A minibinder against the FAD assembly factor SdhE

The starting design is an 87-residue helical minibinder that lays its fifth helix against SdhE from Pseudomonadota, with support from its fourth. All structures and binding effects described here are computed and have yet to be confirmed by experiment.

Target sequence: MSEKSKLLWRCRRGVKELDVLFTQFVESSYDALTDLEKQAFNKLLAIEDPDILGFMLYDVKPTDPEVASIVKKIHTSI

Starting binder: QSEFRRRLREVRRRLRGASPREKQRIILEFARTVTEAEMRRAYPDDSGGRALIILRKLKKAFIAKNGRKRILRRILALRLEALIAEQ

Structure prediction before any mutation:
């Protein structure tokens, strides 16, 4: 199973909004990310769903600049 | 754009106490009627840049015919709501 395929498994959160956002982002943008951006995405995926929802849907700003950077990139991809 | 600022205050007032479904309707109707020029003048800072990008995407997503596109439109509407609520 490829790195991307393993990542897509982690992207399936069981929450419609997150599933759609993450799947679209990986399909459209993941291959062009730098290694640092990929690390940031993995860090985002390790966060609990309620916090991720705040960042993605309700404009709650992450305190971690690395996480804030990838959240912004996902927002621009849609 | 004193008329547009009145429209924004009215939209904010209508959003107060509205159900999530009603909020979606209010935001989508606002997005349908507002122009890019109006948004640019009302939000000349970095926030206005984000609101303008979201508005453009919403206008393109207005006819969302499948579940995925409807979810994306809902997300865009939520983001626009959050940005206009900051004022």
């Amino acid at each position: 199973m490829s790195e991307k395929s393993k990542l897509l498994w982690r992207c399936r959160r069981g929450v419609k909004e997150l599933d759609v956002l993450f799947t679209q982002f990986v399909e459209s943008s993941y291959d062009a990310l730098t290694d640092l951006e990929k690390q940031a995405f993995n860090k985002l995926l390790a966060i609990e769903d309620p916090d991720i929802l705040g960042f993605m849907l309700y404009d709650v700003k992450p305190t971690d600049p690395e996480v804030a950077s990838i959240v912004k990139k996902i927002h621009t991809s849609i | 754009q004193s008329e547009f600022r009145r429209r924004l205050r009215e939209v904010r007032r209508r959003l107060r106490g509205a159900s999530p479904r009603e909020k979606q309707r209010i935001i989508l109707e606002f997005a349908r009627t507002v122009t890019e020029a109006e948004m640019r003048r009302a939000y000349p800072d970095d926030s206005g840049g984000r609101a303008l990008i979201i508005l453009r995407k919403l206008k393109k997503a207005f006819i969302a015919k499948n579940g995925r596109k409807r979810i994306l439109r809902r997300i865009l509407a939520l983001r626009l709501e959050a940005l206009i609520a900051e004022q």

Along helix 5, binder Ile71, Leu72, Ile75, Leu76 and Leu78 cover a surface that includes target Val20, Leu21, Leu57 and Ile78. Binder Arg50, Arg68 and Arg74 form salt bridges with target Asp59, Glu27 and Glu17, respectively. Every substitution is in the binder, and each candidate is built on the baseline, the best design so far.

The first candidate combines K57Q and I71T. Binder Lys57 in helix 4 hydrogen-bonds to the backbone of target Thr76 and Ile78, while Ile71 touches target Lys16, Glu17 and Val20. The pair greatly boosts predicted affinity and becomes the baseline. Gln57 bonds to the backbone of target His75, Thr71 retains the Glu17 and Val20 contacts, and binder Lys60 gains a backbone bond to target Ile78. The rearranged hydrogen bonds may help, though neither substitution is isolated.

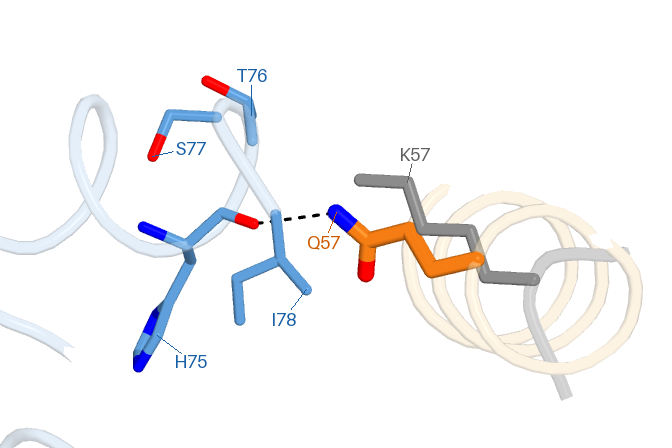
K57Q near target His75, Thr76 and Ile78, with the old side chain gray, the new one orange and target residues blue. Only one of the repeated predictions is pictured each time, with dashes for its possible hydrogen bonds; only those that persist from model to model count as bonds in the text.

T71D and I75E replace two helix 5 residues that together contact target Glu17, Val20, Leu21 and Leu57. The pair is predicted to weaken binding sharply, and no reliable pose emerges. Two carboxylates would probably repel target Glu17 and be costly to bury against nonpolar side chains.

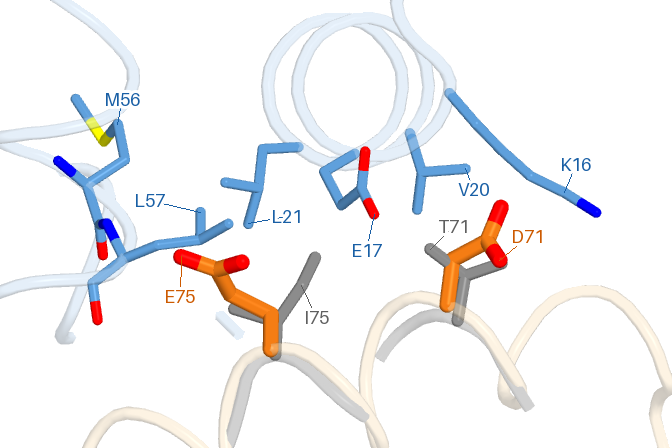
I75E and T71D, overlaid on the earlier pose, near target Glu17, Val20 and Leu21.

Q57L and R79L alter the two binder residues that hydrogen-bond to target His75; Arg79 also now pairs with target Asp59. Modelled binding is far worse than the baseline's, with no dependable placement. Leucine side chains can supply none of these polar interactions, a plausible cause.

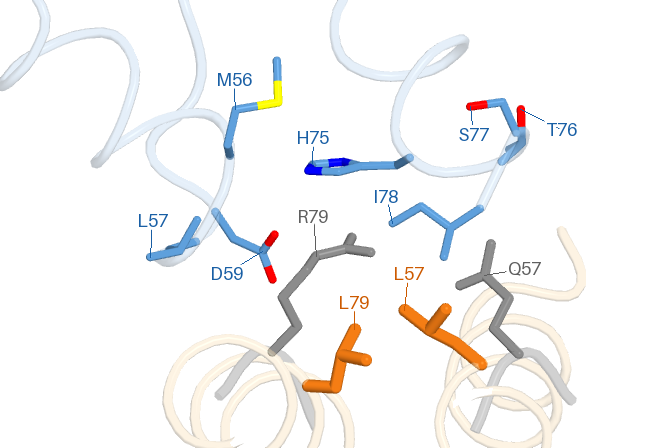
R79L and Q57L, overlaid on the earlier pose, near target Asp59 and His75.

R68V changes a helix 5 arginine that lies against target Val20 and reaches target Glu27. It greatly lowers expected affinity, leaving the binder's position uncertain. Short, uncharged valine cannot form the salt bridge and may also lose the nonpolar contact.

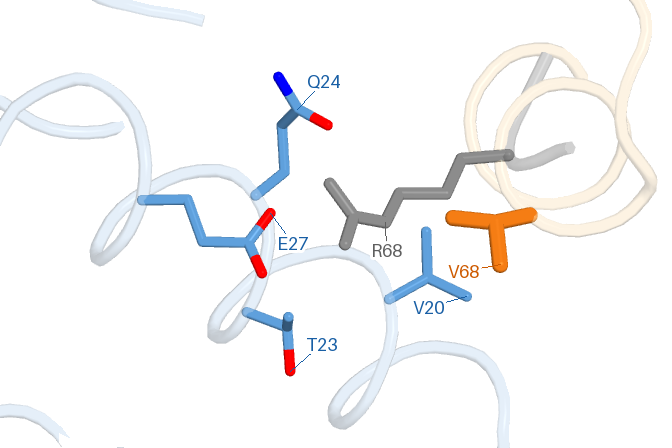
R68V near target Val20 and Glu27.

A82K lengthens a helix 5 residue that has no consistent target contact. The substitution boosts predicted affinity and is carried forward. Lys82 rests against target Asp59, so its reach and positive charge probably suit this acidic spot, although no salt bridge is seen.

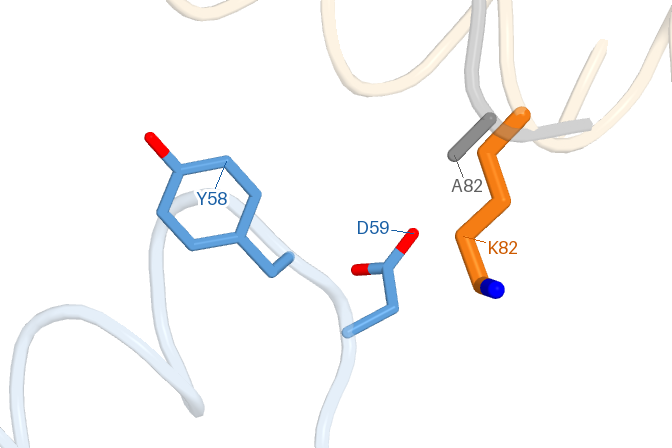
A82K near target Tyr58 and Asp59.

L52V alters a helix 4 residue without steady target contact, and R68E reverses the charge facing target Glu27. The pair is predicted to weaken binding and is set aside. Val52 remains out of contact, while Glu68 still touches target Val20 but loses the salt bridge. That loss is the likelier cause, and a new contact between binder Arg74 and target Glu17 does not compensate.

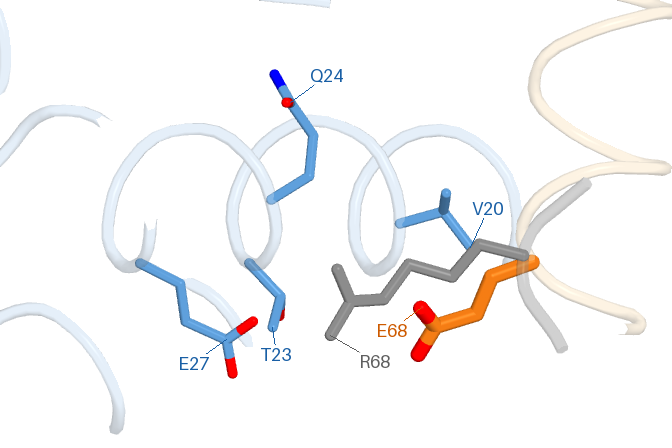
R68E near target Val20 and Glu27.

Q57T, L76Y and R79H replace both binder partners of target His75 and a leucine touching target Ile78. Computed binding falls far below the baseline, without a trustworthy pose. The shorter residues at 57 and 79 may miss their partners, or tyrosine may crowd the site.

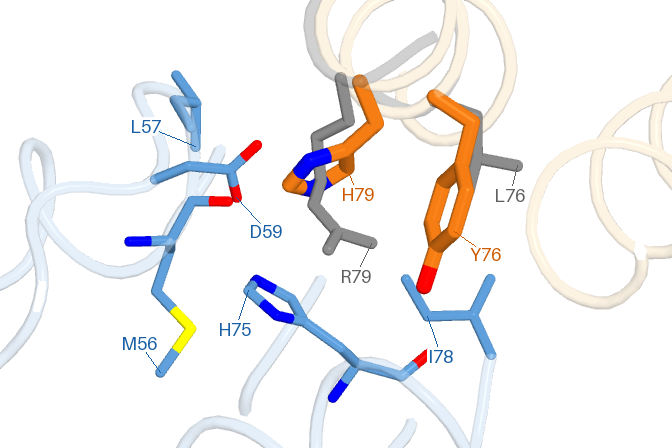
R79H and L76Y, overlaid on the earlier pose, near target Asp59, His75 and Ile78.

Q57V alone replaces the glutamine that bonds to the target His75 backbone and touches target Ile78. It lowers predicted affinity steeply, and the complex cannot be modelled reliably. Both lysine and glutamine reach the target backbone from here, suggesting a need for a long hydrogen-bond donor.

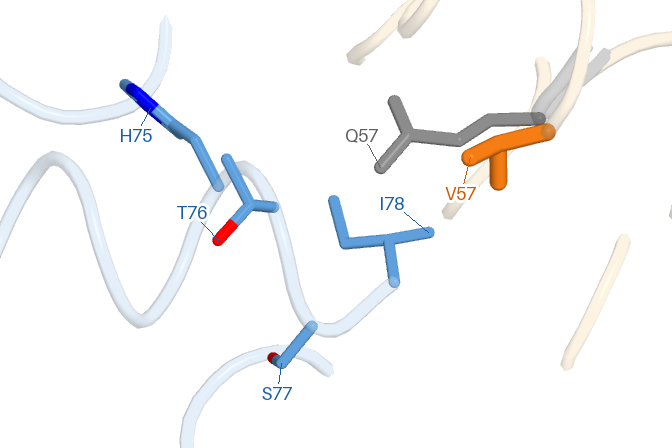
Q57V, overlaid on the earlier pose, near target His75 and Ile78.

R74Y puts an aromatic ring in place of the helix 5 arginine paired with target Glu17. The substitution severely compromises expected affinity, and no clear binding mode remains. Tyrosine lacks the positive charge, so this salt bridge appears important.

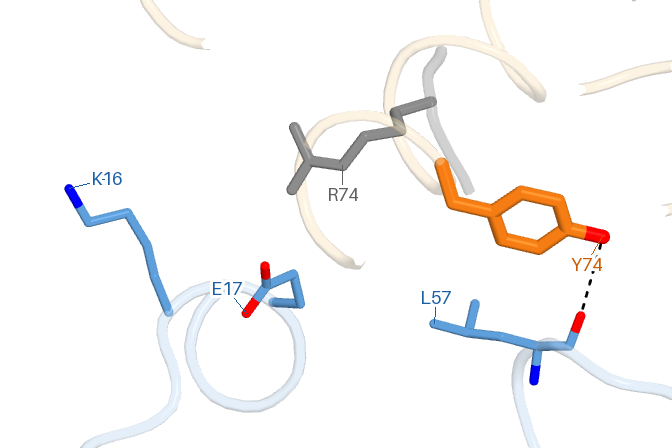
R74Y near target Lys16 and Glu17.

Q57L and R79H again change the residues that engage target His75 and Asp59. They are predicted to weaken binding greatly, with the pose unresolved. Leucine cannot donate the bond to the target backbone, and histidine, shorter than arginine and mostly neutral, probably serves Asp59 poorly.

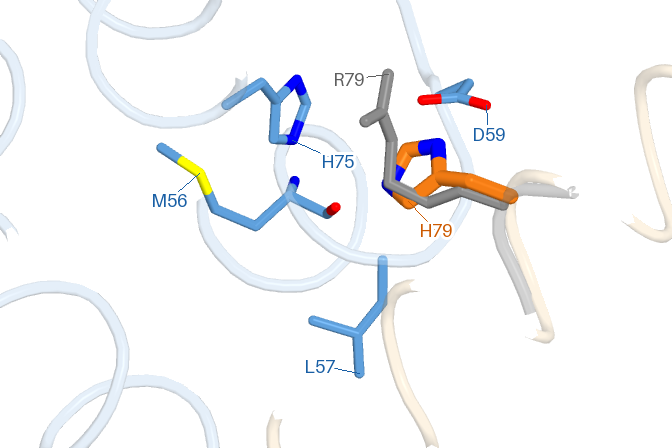
R79H, overlaid on the earlier pose, near target Asp59 and His75.

R74W and R79G replace the arginines bridging to target Glu17 and Asp59. Modelled binding is much poorer than the baseline's, and the binder finds no convincing position. Losing two charge pairs could account for this, and glycine may also loosen helix 5.

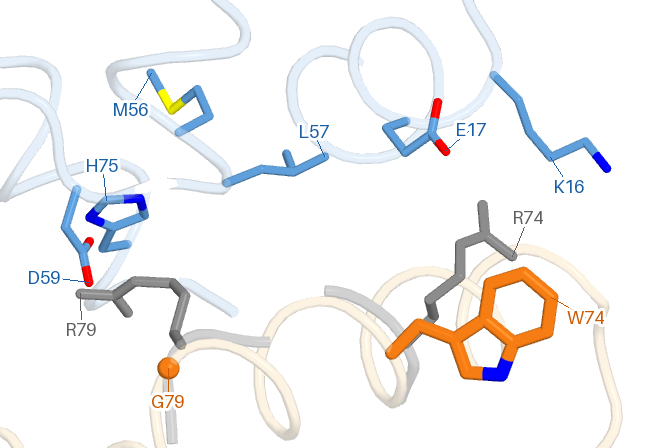
R79G and R74W, overlaid on the earlier pose, near target Glu17, Asp59 and His75.

Q1P and F4I change N-terminal residues with no steady target contact, while L78I alters a leucine resting on target Leu57. Together they raise predicted affinity, and all three enter the baseline. Binder Ile78 touches both target Leu57 and Tyr58, Thr71 gains target Lys16, and Arg79 gains target Leu57. Closer packing is a reasonable explanation, though the N-terminal substitutions may contribute indirectly.

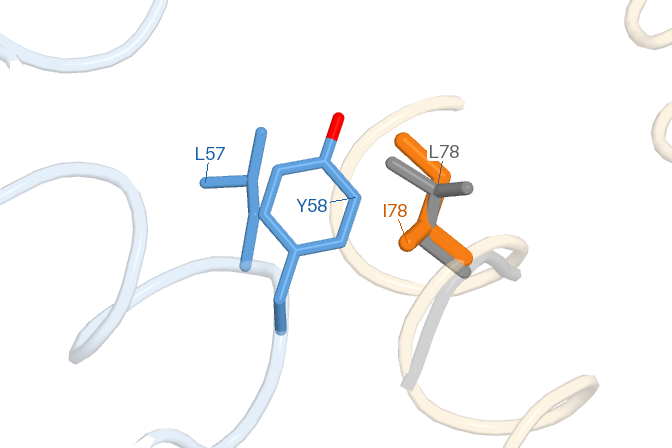
L78I near target Leu57 and Tyr58.

K60I, R74L and I75L involve the bond to the target Ile78 backbone, the bridge to target Glu17, and contacts with target Glu17, Leu21 and Leu57, respectively. The set is predicted to weaken binding drastically and yields no credible pose. Given R74Y, losing Arg74 may suffice, so the other two cannot be judged.

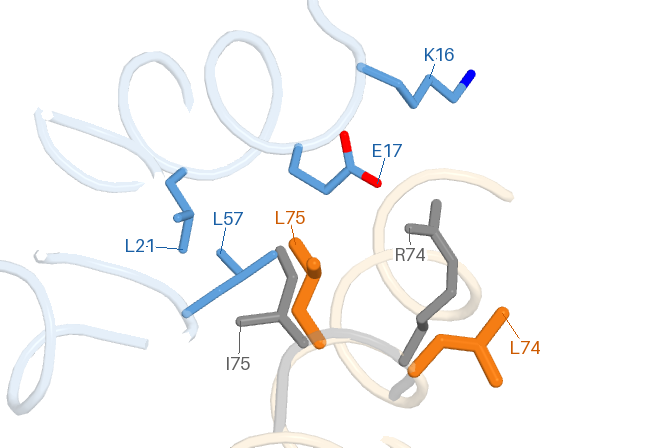
I75L and R74L, overlaid on the earlier pose, near target Glu17, Leu21 and Leu57.

S47P and I63D alter two binder loop residues, neither in regular contact with the target. Computed binding is better than the baseline's, and both are kept. Neither new residue engages the target, while Lys60 loses its bond to target Ile78 and Lys82 its contact with target Asp59. The contacts do not explain the gain; proline might stiffen its loop.

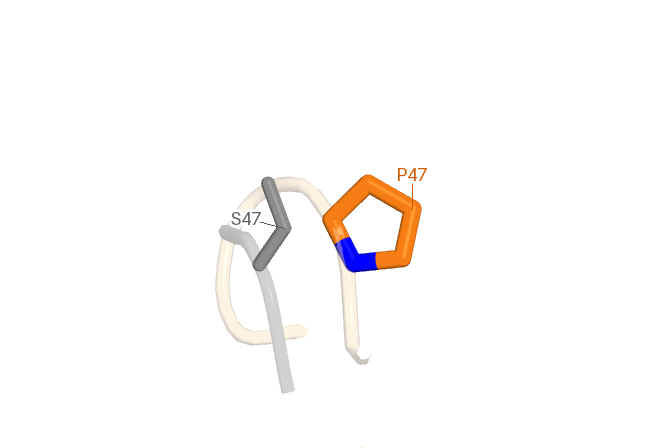
S47P, with no target residue close enough to be drawn.

L72Q, I78V and R79E affect binder Leu72, against target Val20 and Ile78; binder Ile78, against target Leu57 and Tyr58; and Arg79, paired with target Asp59. They lower expected affinity substantially, and docking becomes uncertain. Reduced nonpolar coverage and a negative charge facing Asp59 are both likely liabilities.

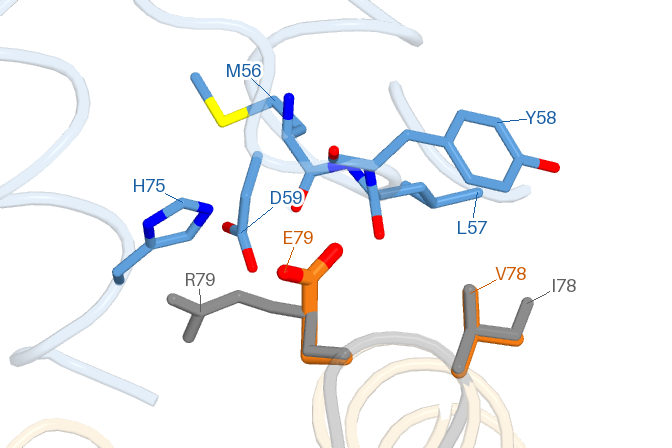
R79E and I78V, overlaid on the earlier pose, near target Leu57, Tyr58 and Asp59.

I53V, R68K and R79H change a helix 4 residue grazing target Thr76 and the arginines paired with target Glu27 and Asp59. The combination badly compromises predicted affinity, giving no reliable complex. Both salt bridges may be disrupted, but the individual effects cannot be separated.

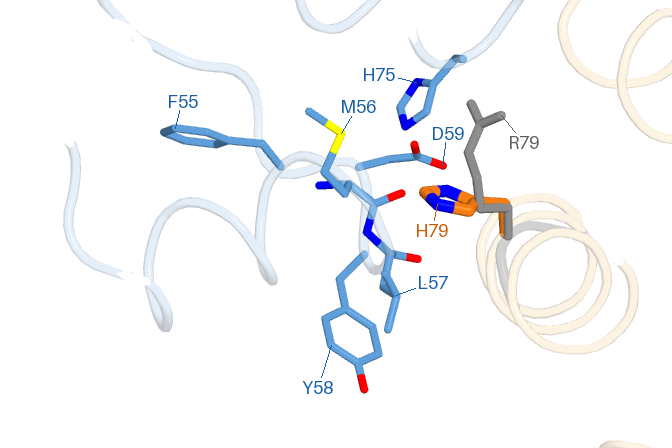
R79H, overlaid on the earlier pose, near target Leu57, Asp59 and His75.

I78R and K82A replace the isoleucine on target Leu57 and Tyr58 and the lysine that now also leans on Tyr58. They are predicted to weaken binding greatly, with no settled pose. Earlier baselines tolerate Ala82, so a charge on this nonpolar patch is the stronger suspect.

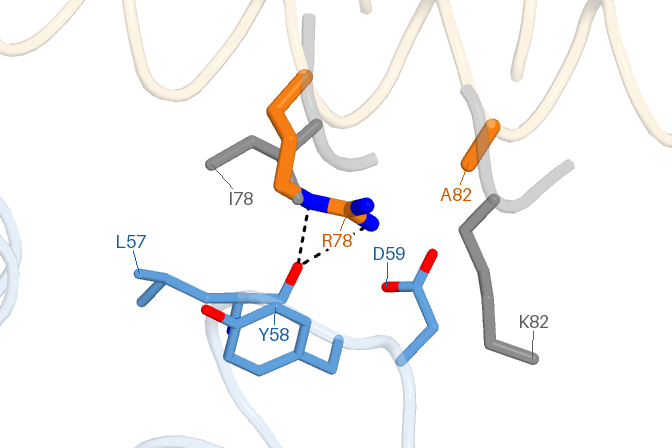
I78R and K82A near target Leu57, Tyr58 and Asp59.

R68K alone keeps the positive charge at the position contacting target Val20 and Glu27. Modelled binding is worse than the baseline's, so arginine stays. Lys68 touches Val20 but makes no salt bridge. Considered with the valine and glutamate variants, this suggests that a longer side chain preserves the nonpolar contact, while the bridge needs arginine's reach and guanidinium group.

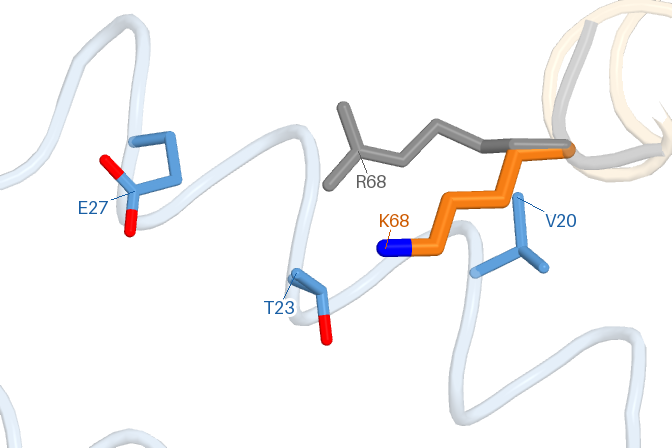
R68K near target Val20 and Glu27.

P47S restores the non-contacting loop serine, while Q57R and R79D replace the partners of target His75 and Asp59. The set lowers predicted affinity sharply and leaves the pose undetermined. Asp79 would probably repel target Asp59, and arginine may fit position 57 less well than glutamine.

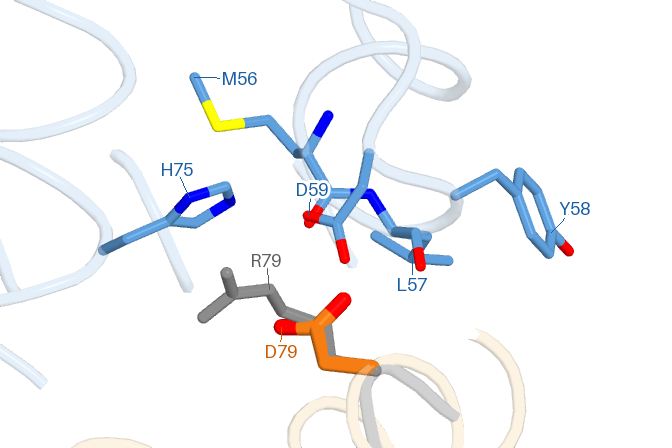
R79D, overlaid on the earlier pose, near target Asp59 and His75.

The best design overall is the baseline reached with S47P and I63D, which also carries Q1P, F4I, K57Q, I71T, L78I and A82K. Its interface is modelled with confidence, and its predicted binding is far better than that of the starting design.

Final binder: PSEIRRRLREVRRRLRGASPREKQRIILEFARTVTEAEMRRAYPDDPGGRALIILRQLKKAFDAKNGRKRTLRRILAIRLEKLIAEQ

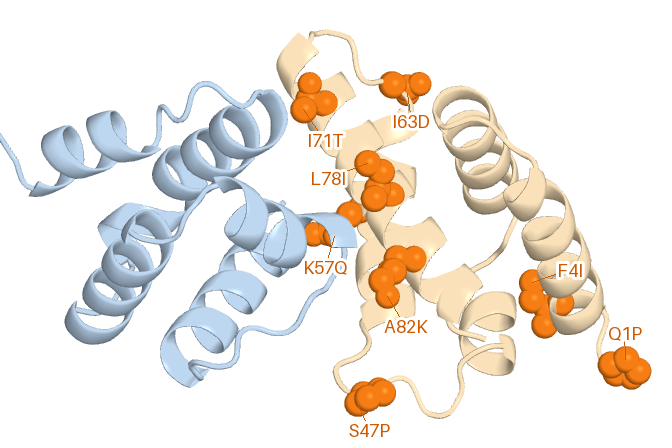
The final complex, with the target pale blue, the binder pale orange and side chains that differ from the start as orange spheres.

The predictions favor a nonpolar face on helix 5 bordered by arginines. Binder Leu72, Ile75, Leu76 and Ile78 cover target Val20, Leu21, Leu57, Tyr58 and Ile78, with a small, uncharged threonine at binder position 71. Arg68 and Arg74, paired with target Glu27 and Glu17, are each supported by single substitutions. Arg79 joins Arg50 at target Asp59 and also bonds to target His75; every candidate lacking it fares far worse in the models, though it is never changed alone. Position 57 favors a long hydrogen-bond donor such as glutamine for the target backbone, and position 82 favors lysine over alanine. The predictions argue against acidic residues facing the target's carboxylates, charges on the nonpolar face, a short hydrophobic residue at 57, and replacing Arg68, even with lysine.